# Antibody variants against the RCK C-terminal domain-containing protein of Dorea formicigenerans

The target is an RCK C-terminal domain-containing protein from Dorea formicigenerans.

Target sequence: METSDLKNTDIKEIAEVFVDKRYAGKTVGEMEETQQITIFLVLRDDLSVLPQKNTILKLNDIIIIREPDL

Starting antibody Fv: VH: QVQLVQSGAEVKKPGASVKVSCKASGYNFIESLPHWVRQAPGQGLEWMGRINVLLGYIPYAPRLQDRVTMTRDTSTSTVYMELSSLRSEDTAVYYCARLINGGDPRSYWGQGTTVTVSS VL: DVVMTQSPLSLPVTLGQPASISCKSSQSLVRSIASYNLNWFQQRPGQSPRRLIYEASNRVSGVPDRFSGSGSGTDFTLKISRVEAEDVGVYYCMQALSILLTFGQGTRLEIK

Co-folded model of the target and the binder:
């Protein structure tokens, strides 16, 4: 799956979300499937992580997502 | 600690442009999401836009998108906001801010830059 | 665009008495993976703003527990249980449903 270009996405569908204990430990693939979202980027501590399906989300990550139907 | 230091006050004429800088220190600039917020005298806060430093993705407030440009310089850990075709209603204090942090919900704001647009 | 409407815009309060500020959004601030994208900021006279509350009800570290946030969906409230002199300033709600952020108009809190 190709990572989509943020510039081609309706800005109203893009959000920045903290990963709390509800979502910590889940993979990007699990989140994208169960929540019907696209995760563009994971901000973790002082690092930016380009997500892959098996990337594991950690507590206090910030994820940049697309969620249609907003 | 996290520090945001902005360039000094500006006086401009209508129709000119202004470029305000914000130098960041105390955190990893590459993964930062700096915001620009302005406040006209006696008025509320107006969000102008933000920059994703890593990706170069820069959503602007729709009201300003035709006149505002934000850029970054990773070698100096500095972000810039340029507002063109200035009008008197652009007179405001301009803040850079770090509003979204991984694990740290605190906000960090620059000291503000006063821009005065008058003839 | 998500419009944030605060009331009242001016709030004179007697020292030691409670204060309550309402914020209403033009659309729900709920996301599938986050409950509420509502923040409260305080701006004291002559200072830069600071965040008090995130996700509608969570206090930022160092914010006194006399400040509390509540609400859901489109209706949110900031309460100060006992107003102190240092609480003078303007209070803003801000939505972060998407990366297009918007602030409420502000509520000026004054000691009467």
């Amino acid at each position: 799956m190709e990572t989509s270009d943020l510039k081609n996405t309706d800005i109203k569908e893009i959000a920045e979300v903290f990963v709390d204990k509800r979502y910590a430990g889940k993979t990007v693939g699990e989140m994208e499937e169960t929540q019907q979202i696209t995760i563009f980027l994971v901000l973790r501590d002082d690092l930016s992580v380009l997500p892959q399906k098996n990337t594991i989300l950690k507590l206090n990550d910030i994820i940049i997502i697309r969620e249609p139907d907003l | 600690q996290v520090q945001l230091v902005q360039s000094g006050a500006e006086v401009k004429k209508p129709g000119a442009s202004v470029k305000v800088s914000c130098k960041a220190s105390g955190y990893n600039f590459i993964e930062s999401l700096p915001h620009w917020v302005r406040q006209a005298p006696g008025q509320g806060l107006e969000w102008m836009g933000r920059i994703n430093v890593l990706l170069g993705y820069i959503p602007y407030a729709p009201r300003l998108q035709d006149r505002v440009t934000m850029t970054r310089d990773t070698s100096t850990s500095t972000v810039y906001m340029e507002l063109s075709s200035l009008r008197s209603e652009d007179t405001a204090v301009y803040y850079c801010a770090r509003l979204i942090n991984g694990g740290d919900p605190r906000s960090y704001w620059g000291q503000g830059t006063t821009v005065t647009v008058s003839s | 665009d998500v419009v944030m409407t605060q009331s009242p815009l001016s709030l004179p309060v007697t020292l030691g008495q409670p204060a309550s500020i309402s914020c209403k959004s033009s659309q729900s601030l709920v996301r599938s993976i986050a409950s509420y994208n509502l923040n409260w900021f305080q701006q004291r006279p002559g200072q830069s703003p600071r965040r008090l509350i995130y996700e509608a009800s969570n206090r930022v570290s160092g914010v006194p527990d006399r400040f509390s946030g509540s609400g859901s969906g489109t209706d949110f409230t900031l309460k100060i249980s006992r107003v102190e002199a240092e609480d003078v300033g303007v209070y803003y709600c801000m939505q972060a449903l998407s990366i297009l952020l918007t602030f409420g108009q502000g509520t000026r809190l004054e000691i009467k």

All structures and binding outcomes described here are computed predictions rather than measurements.

## Round 1: L:S35W/L:S98Y

Two light-chain serines become aromatic (H: and L: mark antibody residues, target residues have no prefix, and each chain is numbered sequentially). L:Ser35 grazes Arg22, while L:Ser98 rests against Lys12. Predicted affinity falls, so the starting antibody remains the working design. The variant cannot be placed reliably on the target, perhaps because one or both rings need more room than serine leaves.

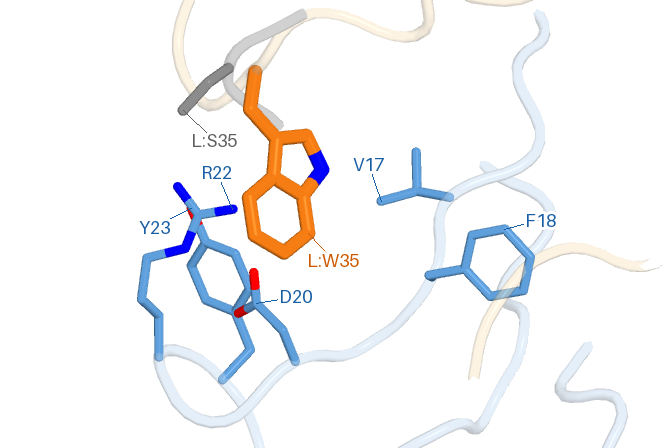
L:S35W overlaid on the earlier pose, with the old side chain gray, the new one orange, and target residues including Phe18, Arg22 and Tyr23 blue. In every panel, a dashed line is a polar contact in that particular model; the text counts only contacts that most of the models share.

## Round 2: H:N28T

In CDR-H1, H:Asn28 lies against Asp46 and hydrogen-bonds to its backbone. With threonine, predicted affinity is essentially unchanged, and the replacement is not kept. H:Thr28 only brushes Asp46 and Leu47, while H:Tyr57 gains contact with Ile11. The asparagine's hydrogen bond seems dispensable or easily offset.

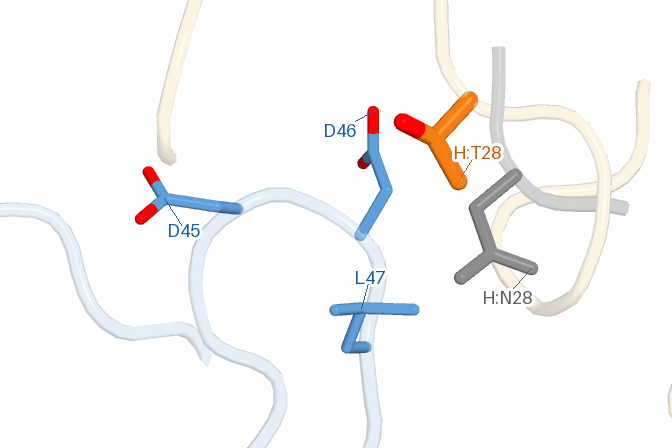
H:N28T beside target Asp45, Asp46 and Leu47.

## Round 3: L:S98F

L:Ser98, the CDR-L3 neighbor of Lys12, now changes alone, to phenylalanine. The variant underperforms in silico and has no dependable binding geometry. Together with round 1, this suggests that the site accommodates a small polar residue more readily than a ring.

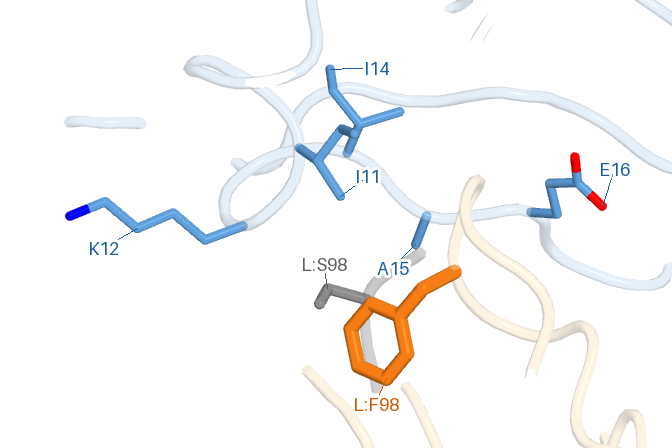
L:S98F near target Ile11, Lys12 and Ile14.

## Round 4: H:Y57I/L:S98F

The same replacement beside Lys12 is paired with isoleucine at H:Tyr57, a CDR-H2 residue that covers Leu6, Lys7 and Ile14. The predicted effect is negative, and the pose is uncertain. Since L:S98F is unfavorable alone, the isoleucine's contribution cannot be read from this pair.

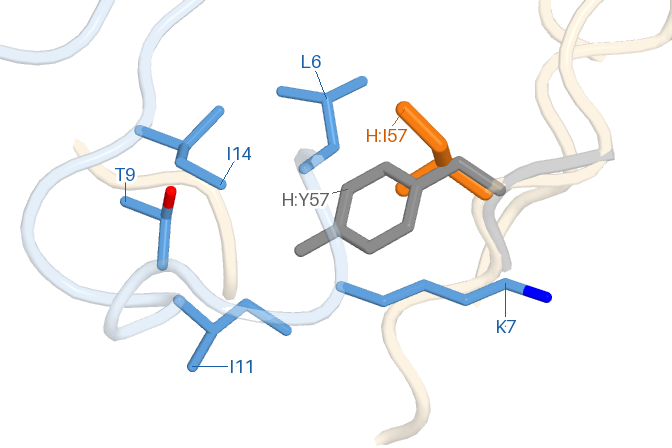
H:Y57I overlaid on the earlier pose, near target Leu6, Lys7 and Ile14.

## Round 5: L:L100V

Valine shortens L:Leu100, which meets Ile11 from CDR-L3. Predicted affinity falls. No trustworthy complex emerges, but a plausible reading is that valine, though still hydrophobic, lacks the reach to cover Ile11.

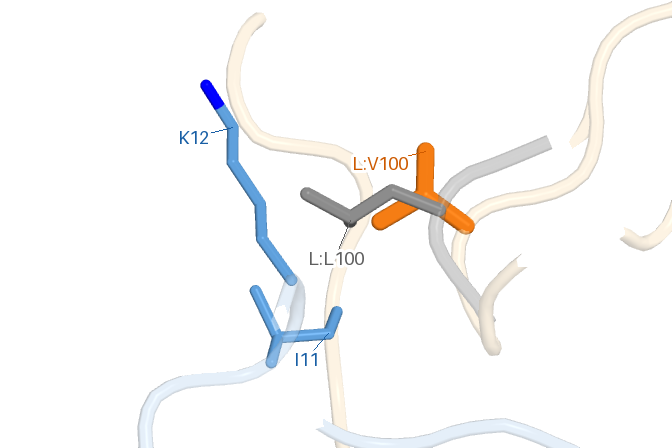
L:L100V beside target Ile11 and Lys12.

## Round 6: H:E31L/L:Q27I

H:Glu31 in CDR-H1 lies along Asp46, Leu47 and Ser48, hydrogen-bonding to the Ser48 backbone. L:Gln27 in CDR-L1 has no lasting target contact. With leucine and isoleucine in their places, the variant outperforms in silico and becomes the working design.

H:Leu31 settles against Leu43, Arg44 and Ile62, whereas L:Ile27 still has no steady partner. Nearby, H:Ile30 gains Asp46, and H:Leu33 gains Glu16 and Phe18. Exchanging a carboxylate beside acidic Asp46 for hydrophobic packing is a likely benefit, although neither replacement is tested alone.

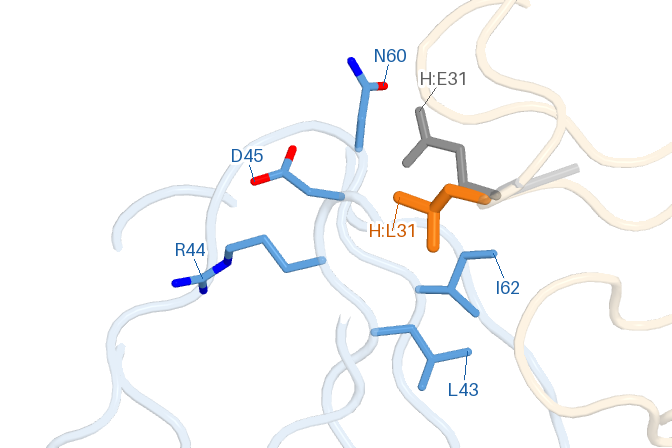
H:E31L near target Leu43, Arg44 and Ile62, with the old binder overlaid on the new pose.

## Round 7: L:I33D

Aspartate replaces L:Ile33, which sits in CDR-L1 among Val17, Tyr23, Gln35 and Ile37. Predicted affinity falls sharply, leaving no credible pose. A charged group would have to shed water to enter this largely nonpolar patch, probably with little compensation.

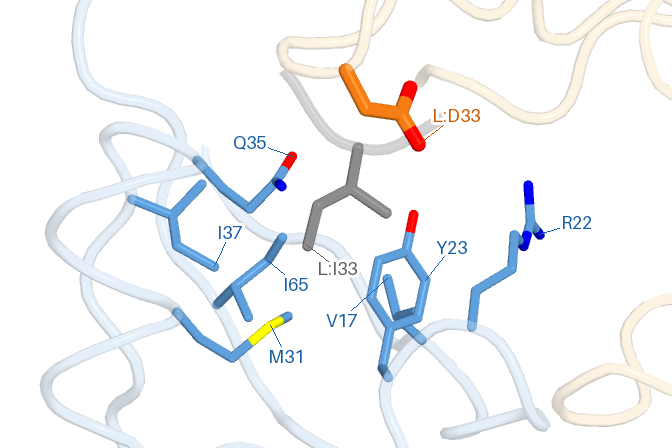
L:I33D overlaid on the earlier pose, among target Val17, Tyr23, Gln35 and Ile37.

## Round 8: H:L31Y

H:Leu31, lodged against Leu43, Arg44 and Ile62, becomes tyrosine. The predicted effect is strongly negative. The new contacts cannot be assigned, but the long, rigid ring may be too large for a space that suits leucine.

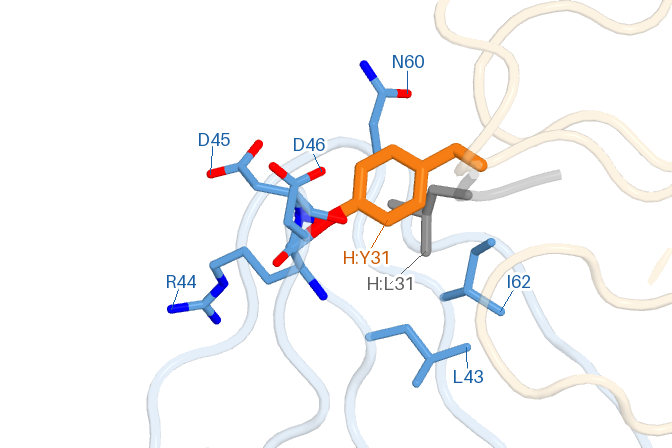
H:L31Y near target Leu43, Arg44 and Ile62.

## Round 9: H:N52F

In CDR-H2, phenylalanine replaces H:Asn52, a hydrogen-bond partner of Glu16. Predicted affinity rises, and the replacement is carried forward.

The ring meets Leu41, and the antibody shifts on the target. H:Leu31 leaves Leu43 and Arg44 to touch Leu47 and hydrogen-bond through its backbone to Ser48, while H:Ile30 loses Asp46. Covering nonpolar Leu41 appears to be worth more than the old polar contact, though the rearrangement may also contribute.

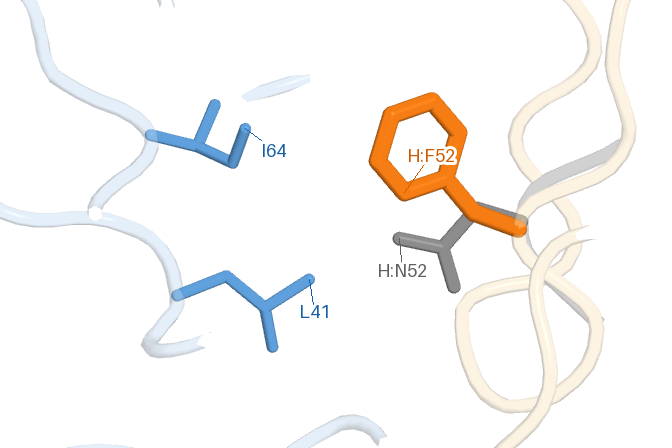
H:N52F beside target Leu41 and Ile64, with the old binder overlaid on the new pose.

## Round 10: L:N37Y

L:Asn37 of CDR-L1 hydrogen-bonds to the Glu16 backbone. Tyrosine here underperforms in silico. Its ring reaches Phe18 and H:Leu54 gains Ser48, but the hydrogen bonds from H:Leu55 to Lys7 and from H:Gly103 to Asn60 disappear, as does the contact of L:Ser35 with Val17. The extra bulk probably disturbs the fit across both chains.

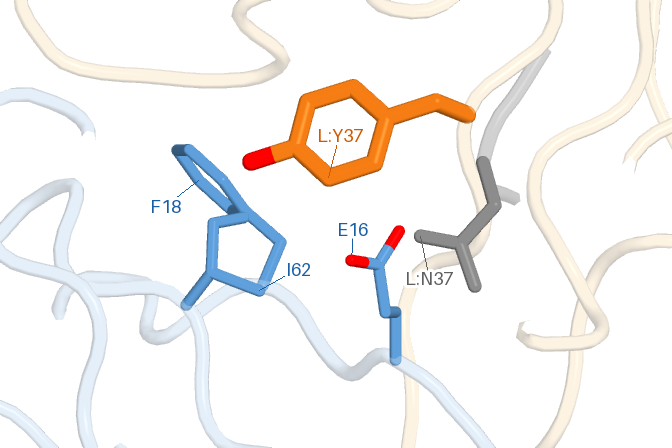
L:N37Y near target Glu16, Phe18 and Ile62.

## Round 11: L:I33D

Aspartate again replaces L:Ile33, which in the shifted pose touches Val17, Tyr23 and Gln35. A steep fall in predicted affinity follows, with no reliable placement. The patch's apparent intolerance of a carboxylate survives the change in pose.

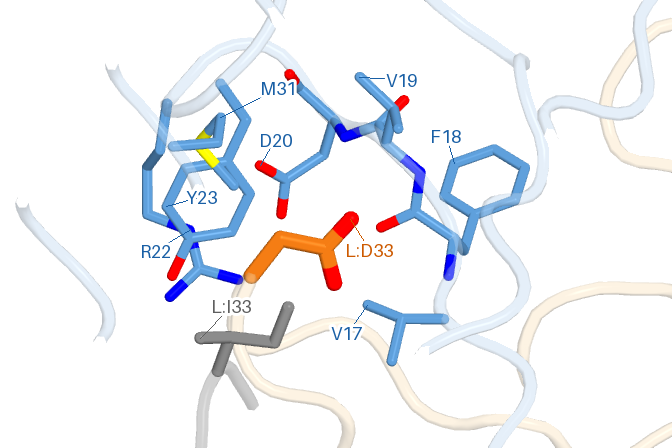
L:I33D overlaid on the earlier pose, near target Val17, Tyr23 and Met31.

## Round 12: H:Y57Q

Glutamine takes the place of H:Tyr57, currently against Leu6 and Lys7. This variant underperforms by a wide margin in silico, and its pose is unresolved. A flexible amide presumably cannot supply the broad surface that the ring offers to leucine and to the hydrocarbon stem of lysine.

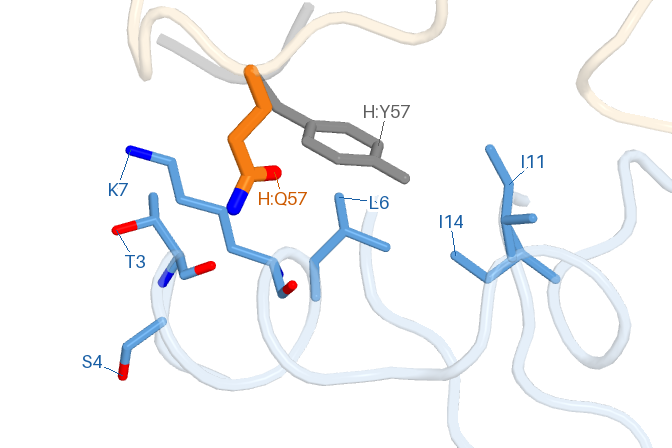
H:Y57Q overlaid on the earlier pose, near target Leu6, Lys7 and Ile14.

## Round 13: H:Y57F/L:N37Y

H:Tyr57, beside Leu6 and Lys7, gives up its hydroxyl, and L:Asn37, bonded to the Glu16 backbone, becomes tyrosine. The predicted effect is negative.

H:Phe57 touches Leu6 and Ile14, and L:Tyr37 meets Val17. Despite gains elsewhere, L:Ser35 loses Val17 and Phe18, and H:Leu55 loses its bond to Lys7. These losses partly repeat round 10, so L:N37Y could explain the result without any harm from phenylalanine.

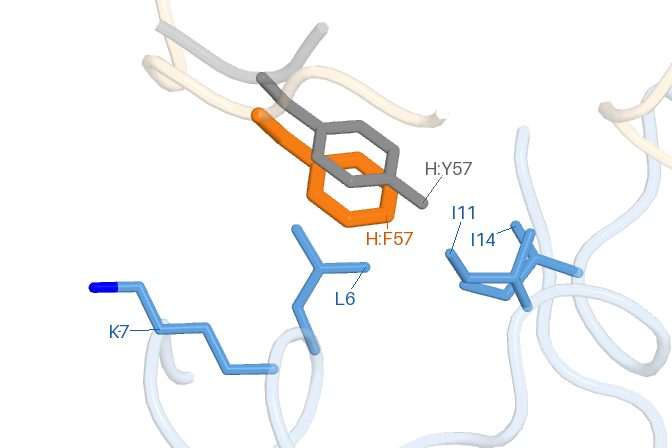
H:Y57F among target Leu6, Lys7, Ile11 and Ile14.

## Round 14: L:L97R

L:Leu97 in CDR-L3, which pairs backbone to backbone with Glu16, becomes arginine. The predicted effect is positive, and the replacement joins the working design.

L:Arg97 keeps the backbone bond and adds a salt bridge to Glu67, which also gains a hydrogen bond from the L:Ile33 backbone. Charge pairing likely outweighs the contacts lost between L:Arg31 and Ala15 and between L:Asn37 and Glu16.

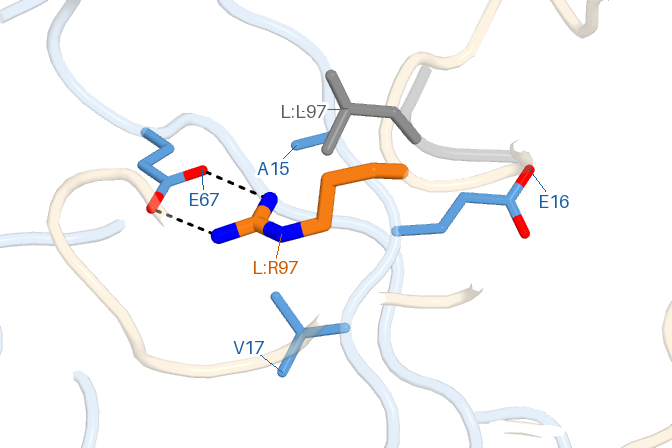
L:L97R near target Ala15, Glu16, Val17 and Glu67.

## Round 15: H:I100M/L:I33R

Methionine replaces H:Ile100, which touches Ile62 from CDR-H3. Arginine replaces L:Ile33, which contacts Val17, Tyr23, Gln35 and Ile37 and bonds through its backbone to Glu67. Predicted affinity falls.

H:Met100 lies against Asp45 and Asp46 instead, and L:Arg33 only hydrogen-bonds to the Gln35 backbone. Its neighbors L:Ser32 and L:Ala34 lose contacts with Glu67 and Arg22, respectively. Both replacements give up hydrophobic packing, so either could be responsible.

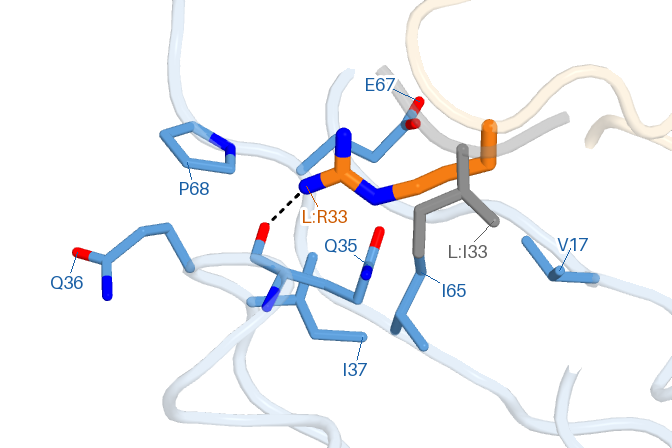
L:I33R near target Val17, Gln35, Ile37 and Glu67.

## Round 16: L:E55R/L:R97T

L:Glu55 in CDR-L2 rests on Phe18, close to the similarly charged Asp20. It becomes arginine, while L:Arg97, the partner of Glu16 and Glu67, becomes threonine. In silico, the pair underperforms.

L:Arg55 retains Phe18 and hydrogen-bonds to Asn60. L:Thr97 keeps the backbone bond but cannot form the salt bridge, and CDR-H3 loses contacts with Ile62 and Asn60. The missing bridge is a plausible cause, though L:E55R may share the cost.

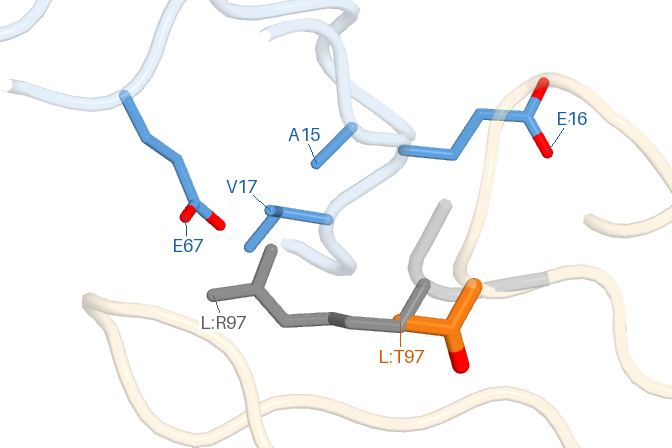
L:R97T near target Ala15, Glu16, Val17 and Glu67.

## Round 17: H:N28D/L:N37E

Two asparagines become acidic. At this stage H:Asn28 only skims Leu47, and L:Asn37 lightly touches Glu16 and Ile62. The predicted effect is large and negative.

H:Asp28 remains marginal, L:Glu37 finds no stable partner, and contacts with Ile62 and Glu67 are lost elsewhere. These changes hardly explain so large a fall. Repulsion from the acidic target, particularly Glu16, is a reasonable but untested inference.

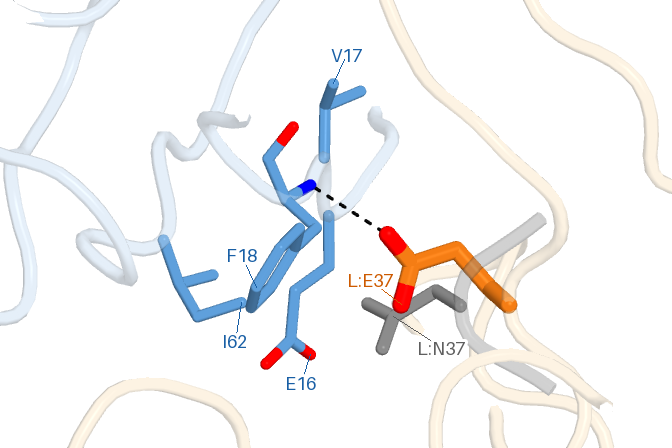
L:N37E near target Glu16, Val17, Phe18 and Ile62.

## Round 18: L:E55V

Valine removes the charge of L:Glu55, which touches Phe18 near Asp20. Predicted affinity falls. L:Val55 still meets Phe18, but despite gains elsewhere, CDR-L1 loses packing against Glu67, Ile37 and Val17. The local contacts do not explain this result, since easing repulsion would be expected to help.

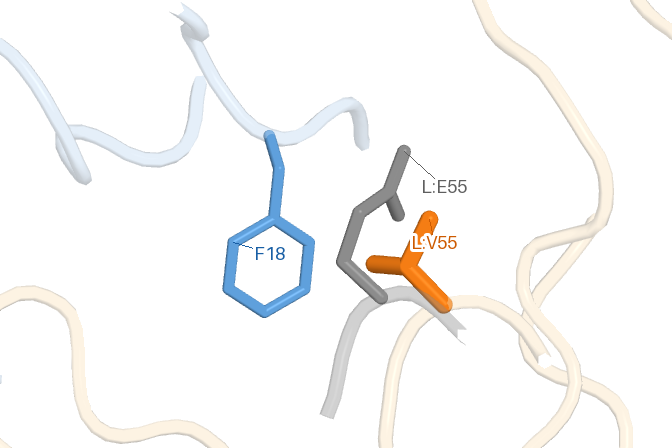
L:E55V beside target Phe18.

## The resulting design and what the target favors

The best design is the one from round 14, carrying H:E31L/H:N52F/L:Q27I/L:L97R. It far outperforms the starting antibody in silico, and its interface is modelled with confidence.

Final antibody Fv: VH: QVQLVQSGAEVKKPGASVKVSCKASGYNFILSLPHWVRQAPGQGLEWMGRIFVLLGYIPYAPRLQDRVTMTRDTSTSTVYMELSSLRSEDTAVYYCARLINGGDPRSYWGQGTTVTVSS VL: DVVMTQSPLSLPVTLGQPASISCKSSISLVRSIASYNLNWFQQRPGQSPRRLIYEASNRVSGVPDRFSGSGSGTDFTLKISRVEAEDVGVYYCMQARSILLTFGQGTRLEIK

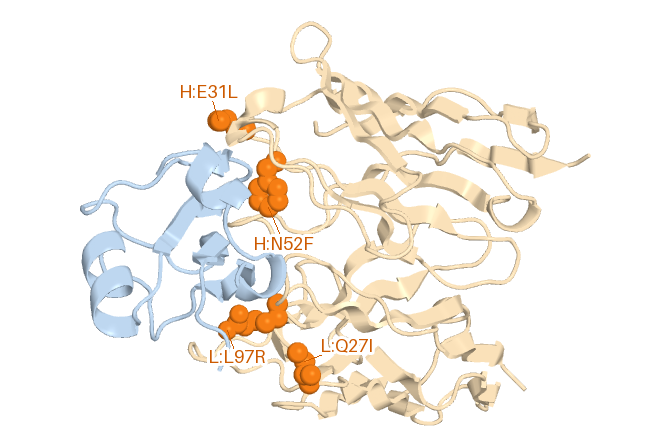
The whole final complex, with the target pale blue, the antibody pale orange, and side chains that differ from the start as orange spheres.

The predictions favor hydrophobic side chains sized to each nonpolar patch. Aromatic rings suit H:52, against Leu41 and Ile64, and H:57, against Leu6, Lys7 and Ile14. Branched aliphatic residues suit the other patches: L:Ile33 among Val17, Tyr23 and Ile37, L:Leu100 on Ile11, and H:Leu31 beside Leu47. H:Ile100 on Ile62 fits this pattern, although it is never changed alone.

Positive charge is favored where it can pair with a target carboxylate, most clearly at L:Arg97 opposite Glu67. The final model also links H:Arg50 to Glu16, H:Arg98 to Asp46, and L:Arg31 to Glu67 and Asp69, though these arginines are not varied. Backbone hydrogen bonds tie CDR-L3 to Ile14 and Glu16, and CDR-H3 to Asp45, Asp46 and Asn60.

The predictions argue most strongly against aspartate at L:33, glutamine at H:57, tyrosine at H:31, and acids added together at H:28 and L:37. They also favor keeping L:37 and L:98 small and polar rather than aromatic, and avoiding valine in place of either L:Leu100 or L:Glu55.